The binder covered a surface made mostly of loops on a SUEL-type lectin domain-containing protein from Brassicaceae. This surface mixed methionine, proline and other nonpolar side chains with acidic and basic ones.

Target sequence: MDVPLHGHGKRILSGSTRSPRSDSGANGYTVCADTSEVQGKMMPPDFDCQQGDVISAIKFADYGQATGACGTYKRGKCGGRNTLNIVKKRCLGKGKCELLAPGKIFGPTNCKGTIRLVIEATCKKT

Starting binder, a 66-residue minibinder: NLREELEDLLEVVELAVPLLRYLRRTQGPNSPRVRFYTRRKRRYVRRAIRVAAEVAAEEGGGGAAA

Predicted complex (target, then binder):
Amino acid sequence: MDVPLHGHGKRILSGSTRSPRSDSGANGYTVCADTSEVQGKMMPPDFDCQQGDVISAIKFADYGQATGACGTYKRGKCGGRNTLNIVKKRCLGKGKCELLAPGKIFGPTNCKGTIRLVIEATCKKT
Amino acid sequence: NLREELEDLLEVVELAVPLLRYLRRTQGPNSPRVRFYTRRKRRYVRRAIRVAAEVAAEEGGGGAAA
Repeated sequence: MDVPLHGHGKRILSGSTRSPRSDSGANGYTVCADTSEVQGKMMPPDFDCQQGDVISAIKFADYGQATGACGTYKRGKCGGRNTLNIVKKRCLGKGKCELLAPGKIFGPTNCKGTIRLVIEATCKKT
Repeated sequence: NLREELEDLLEVVELAVPLLRYLRRTQGPNSPRVRFYTRRKRRYVRRAIRVAAEVAAEEGGGGAAA
């Protein structure tokens, strides 16, 4: 059975050629991390910029039950209260963003059911 | 802080065990997800061993520097 890879961080590398909605600066491109709990546990998301580039902006971040896909995320009814600020503090200016132990980092939620961590970020050349 | 990093790494390794058990059971030991998380767990285990050695050196030998 072929099950699509889900919950791993993904990089969207094609935004630089036609990037009508994700471009926030010169030579910028979008990367997304999108992972969900499995058995109530969440492995750290793994997203990074291309070699030599850094994370220049965090466009969206939610630790809860967001919907949508990279470029179209929308916040759900529940989630962590400070997710965006935490991601900005930990990730801005870095070539990769390591978020070990997401439950400790982002804190409790009021969600019932599976938690999804989504981050949409901009990378750019340094 | 080395001790905080070690604690976080150990938590990641601990959560990876039941996740891999579940994925092996449901998708088979050679599935792309099992391979991916096995490589990630191994990377985190190696890093945890390195950080643990640094913690031990700091506690056993680092006291002489204070």

All structures and binding outcomes were predictions, untested by experiment. The starting design had no reliable pose on the target. Each mutant was made from the incumbent, the best design so far, and compared with it.

## Mutant 1: position 19

With serine in place of Leu19, in the binder's first helix, predicted binding was about level with the incumbent's. Neither design settled into a dependable pose, so trading a greasy side chain for a small polar one revealed little. Leucine stayed.

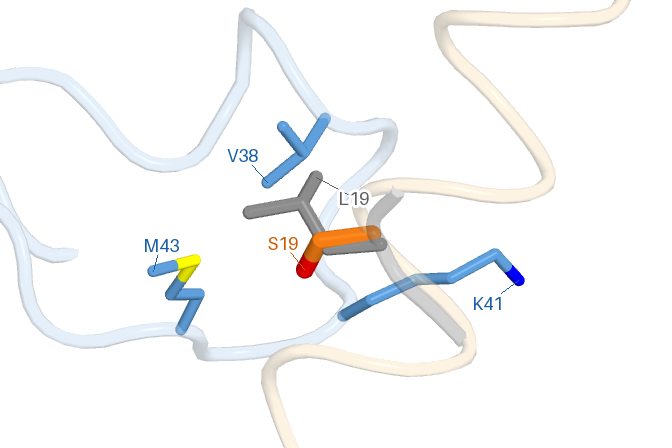
Serine in place of Leu19 near target Val38, Lys41 and Met43, with the old side chain gray, the new one orange and target residues blue. These views use one predicted model apiece and draw its polar contacts as dashes; the text goes by what most predictions agree on, which may be fewer bonds.

## Mutant 2: position 12

Histidine in place of Val12, also in the first helix, left the incumbent as the better predicted binder. Histidine is larger and more polar, but with both poses uncertain, no contact could explain the loss.

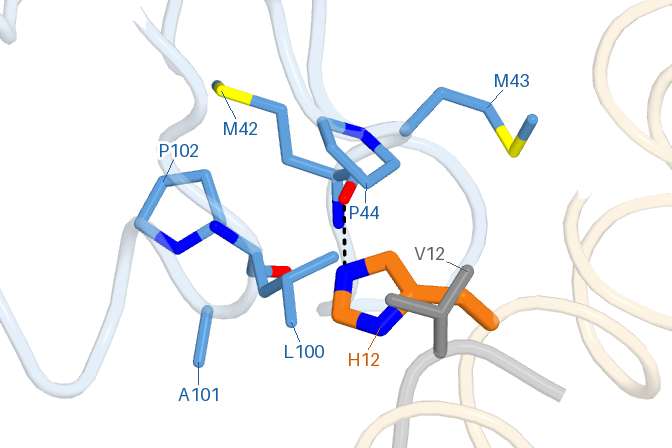
Histidine in place of Val12, with target Met43, Pro44 and Leu100.

## Mutant 3: positions 36 and 40

Asparagine in place of Phe36 and threonine in place of Arg40 drew a neutral verdict on predicted binding. Removing an aromatic ring and a positive charge from the second helix left the pose unresolved, and neither edit was kept.

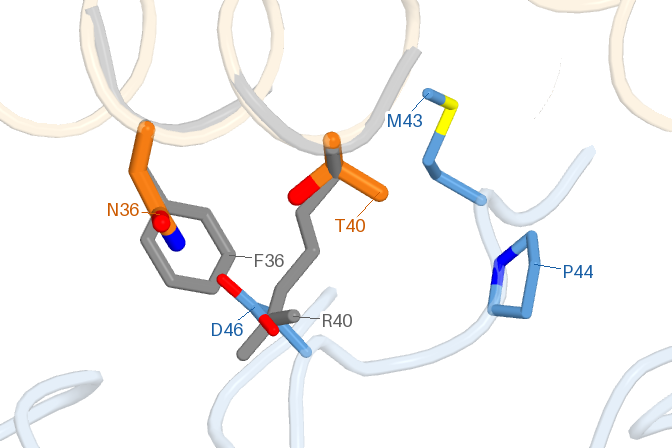
Asparagine in place of Phe36 and threonine in place of Arg40, with target Met43, Pro44 and Asp46.

## Mutant 4: position 15

Asparagine in place of Leu15 raised predicted affinity. The binder now had a credible pose, with Asn15 of the first helix against the target's Lys41. A polar amide may have suited that charged neighbour better than leucine did. This mutant became the incumbent.

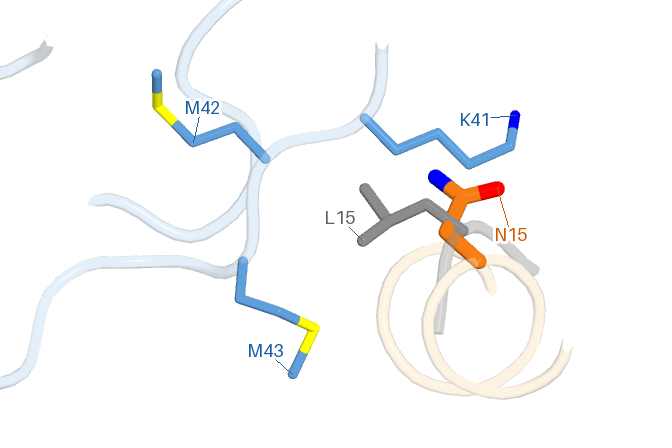
Asparagine in place of Leu15, with target Lys41, Met42 and Met43.

## Mutant 5: position 9

With glutamate in place of Leu9, binding was predicted to be looser. Both side chains reached from the first helix to the target's Leu100, so the likely cost was putting a charge against a nonpolar partner. The edit was dropped.

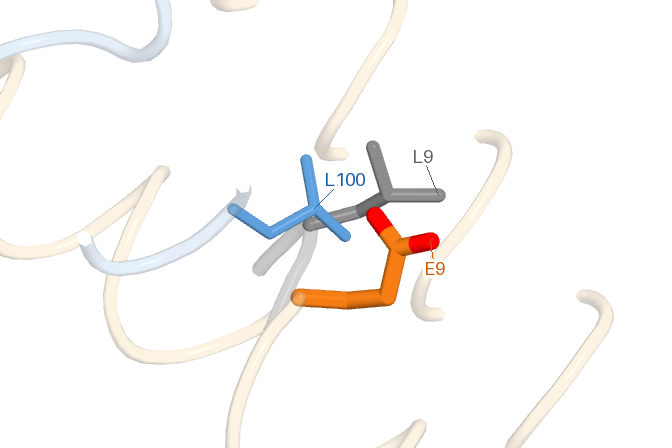
Glutamate in place of Leu9, with target Leu100.

## Mutant 6: position 16

Glutamate in place of Ala16 also left the incumbent ahead in predicted binding. Alanine, in the first helix, had rested on the target's Met43, whereas the mutant lost its reliable pose altogether. That spot probably had little tolerance for a long, charged side chain.

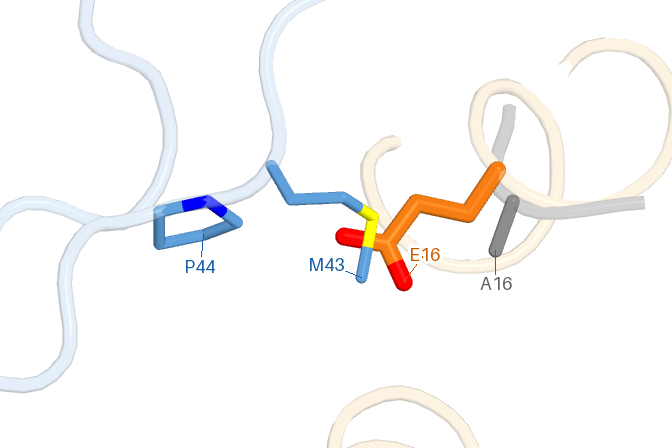
Glutamate in place of Ala16, overlaid on the earlier pose, with target Met43 and Pro44.

## Mutant 7: position 19

For valine in place of Leu19, the computed verdict was neutral. Leucine had touched the target's Val38 and Lys41. The shorter valine reached only Val38, and the binder's Leu23 lost its own contact with that residue. These contacts seemed to matter little here, and leucine stayed.

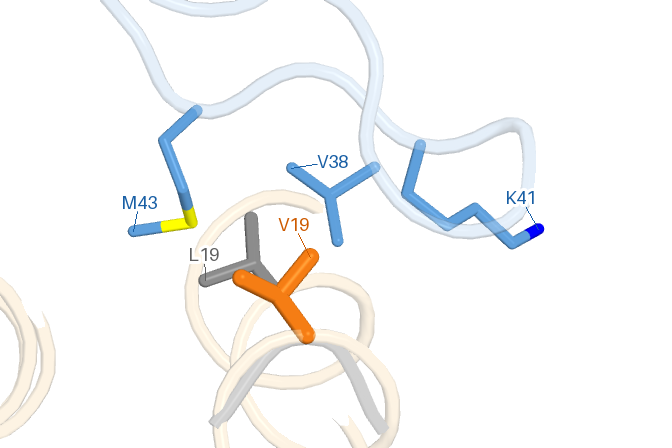
Valine in place of Leu19, with target Val38, Lys41 and Met43.

## Mutant 8: position 22

Phenylalanine in place of Tyr22 left predicted affinity about the same. Either ring, late in the first helix, lay against the target's Val38 and Gln39, suggesting that the hydroxyl added little. Tyrosine was retained.

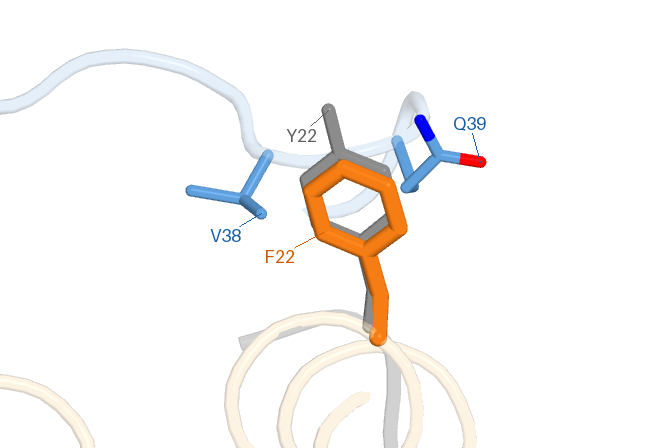
Phenylalanine in place of Tyr22, with target Val38 and Gln39.

## Mutant 9: position 40

With lysine in place of Arg40, the binder was predicted to hold far more tightly. Both residues formed a salt bridge to the target's Asp46 and a hydrogen bond to the backbone of its Pro44. Arginine had also leaned on Asp46, while lysine lay against target Met43. The slimmer side chain probably fitted this loop better while preserving the polar links. This mutant took over as incumbent.

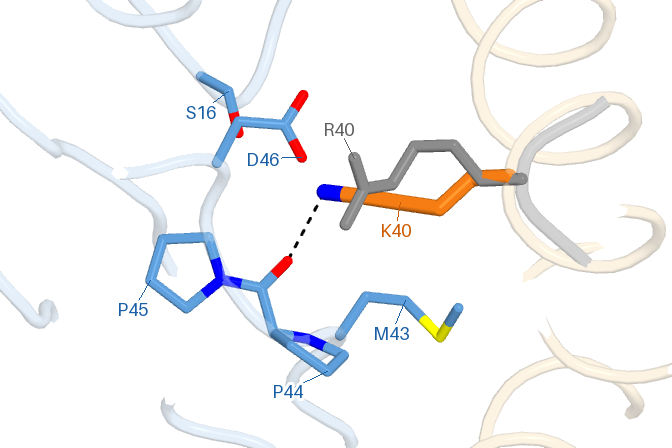
Lysine in place of Arg40, with target Met43, Pro44 and Asp46.

## Mutant 10: position 12

Alanine in place of Val12 left the incumbent far ahead as a predicted binder. Valine had nestled among the target's Met43, Pro44 and Leu100, but alanine touched only Pro44. A lone methyl group apparently underfilled this hydrophobic patch.

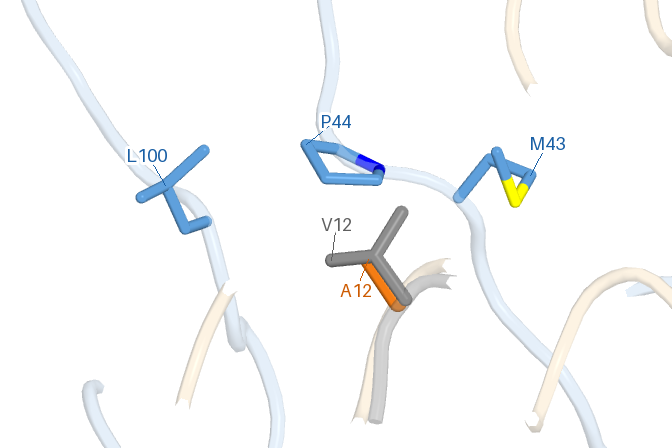
Alanine in place of Val12, with target Met43, Pro44 and Leu100.

## Mutant 11: positions 23 and 40

Tyrosine in place of Leu23 and arginine in place of Lys40 brought a large predicted loss. The pose moved, though Tyr23, in the first helix, still met the target's Val38. Arginine kept the polar links to target Pro44 and Asp46 but gave up Met43. Undoing the earlier lysine edit could have accounted for the loss by itself, so tyrosine's effect remained unknown. Both were discarded.

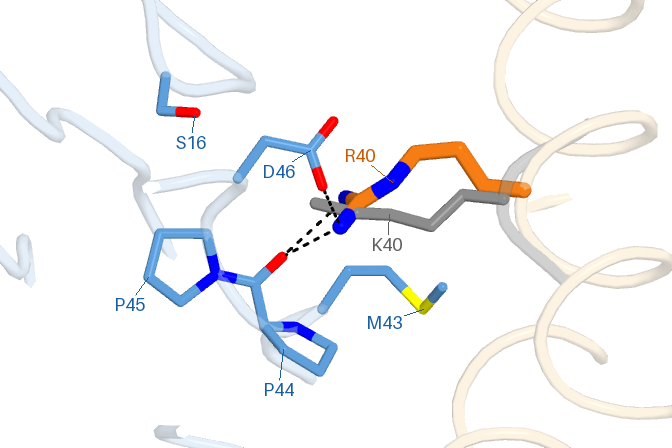
Arginine in place of Lys40, with target Met43, Pro44 and Asp46.

## Mutant 12: position 33

Glutamate in place of Arg33, in the second helix, lowered predicted affinity. Arginine had only grazed the target's Val38. After the charge reversal the binder shifted, Glu33 met target His8, and the binder's Leu23 left Val38. These changes offered no clear cause, and arginine stayed.

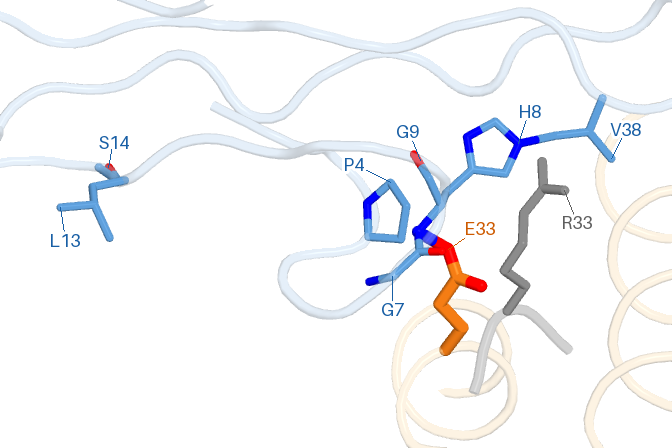
Glutamate in place of Arg33, with target His8 and Val38.

## Mutant 13: positions 11 and 19

With isoleucine in place of both Glu11 and Leu19, binding was predicted to be tighter. Glu11, in the first helix, had scarcely reached the target's Ala101, whereas Ile11 sat against it. In this incumbent Leu19 had touched only target Val38, and Ile19 added Lys41 and Met43. Better nonpolar packing at either position could have explained the gain, so neither earned sole credit. Both were carried forward.

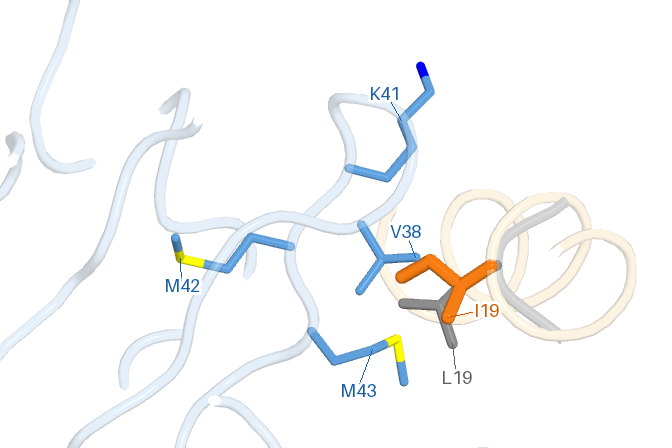
Isoleucine in place of Leu19, with target Val38, Lys41 and Met43.

## Mutant 14: position 33

Glutamate in place of Arg33, made on the new incumbent, roughly matched it in predicted binding. Glu33 found no lasting partner, and the binder's Leu23 again left the target's Val38. That separation was therefore unlikely to be the whole reason for the earlier loss. The edit was not kept.

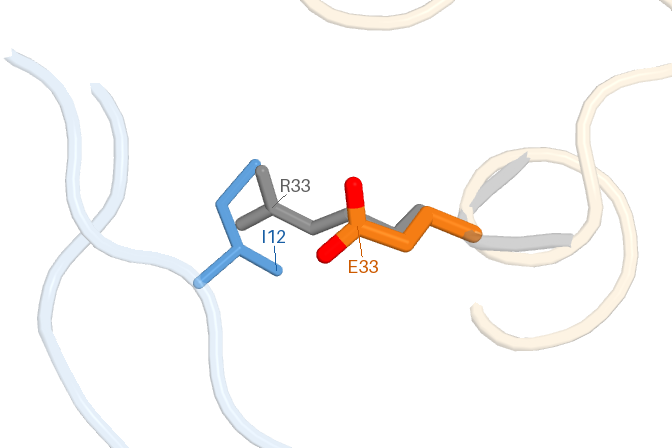
Glutamate in place of Arg33, with target Ile12.

## Mutant 15: positions 33 and 37

Glutamate in place of Arg33 with asparagine in place of Tyr37 gave a neutral predicted result. In a shifted pose, Glu33 touched and hydrogen-bonded to the target's His8. Tyr37, in the second helix, had lain on target Met43, but asparagine merely brushed Met43 and His8. The binder's Ile19 gained target Met42, while its Val12 lost Met43 and its Leu23 lost Val38. Gains and losses may have cancelled, and the incumbent stood.

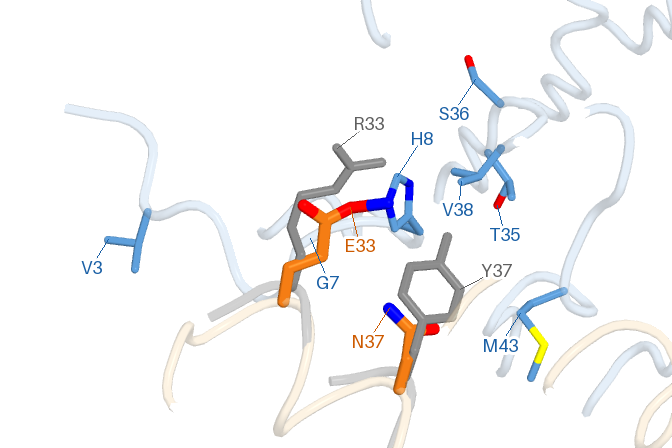
Glutamate in place of Arg33 and asparagine in place of Tyr37, with target His8, Val38 and Met43.

## Mutant 16: position 12

Tyrosine in place of Val12 sharply lowered predicted affinity. The ring kept the target's Met43 and Leu100 but lost Pro44, and the binder moved. Its Leu23, Lys40 and Tyr44 came away from target Val38, Met43 and Pro44, respectively. New contacts from binder Ile19 to target Met42, and a hydrogen bond from binder Tyr44 to target Glu98, did not compensate. The ring was probably too bulky for the patch, and valine stayed.

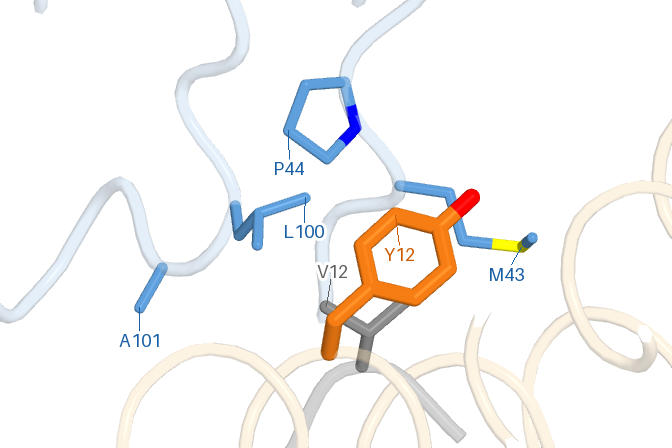
Tyrosine in place of Val12, with target Met43, Pro44 and Leu100.

## What the target favored

Mutant 13 was the best design overall, carrying Ile11, Asn15, Ile19 and Lys40. It had a confidently modelled interface and far better predicted binding than the start.

Final binder: NLREELEDLLIVVENAVPILRYLRRTQGPNSPRVRFYTRKKRRYVRRAIRVAAEVAAEEGGGGAAA

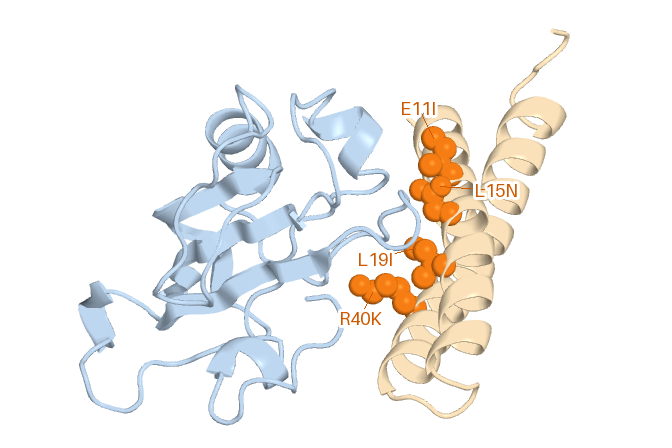
The final complex, with the target pale blue, the binder pale orange and side chains that differ from the start as orange spheres.

The predictions favored close nonpolar packing on the target's Met43, Pro44 and Leu100. Valine at binder position 12 touched all of them and beat both smaller and larger replacements. Beside it, binder Leu9 and Ala16 did better than glutamate. Toward the edges, the predictions favored asparagine at 15 against target Lys41 and the isoleucines at 11 and 19, tested only as a pair. Either tyrosine or phenylalanine served at 22.

Lysine was strongly favored over arginine at binder position 40, where it joined packing on target Met43 to polar links with Pro44 and Asp46. Other modelled contacts were never tested by edits: salt bridges from binder Asp8, Arg43 and Arg47 to target Lys104, Asp46 and Glu98, respectively, and binder Tyr44 lying on target Pro44 and Leu100.

The predictions argued against acidic side chains at binder positions 9 and 16, against shrinking or enlarging Val12, and against restoring Arg40. Glutamate at 33 never brought a predicted gain.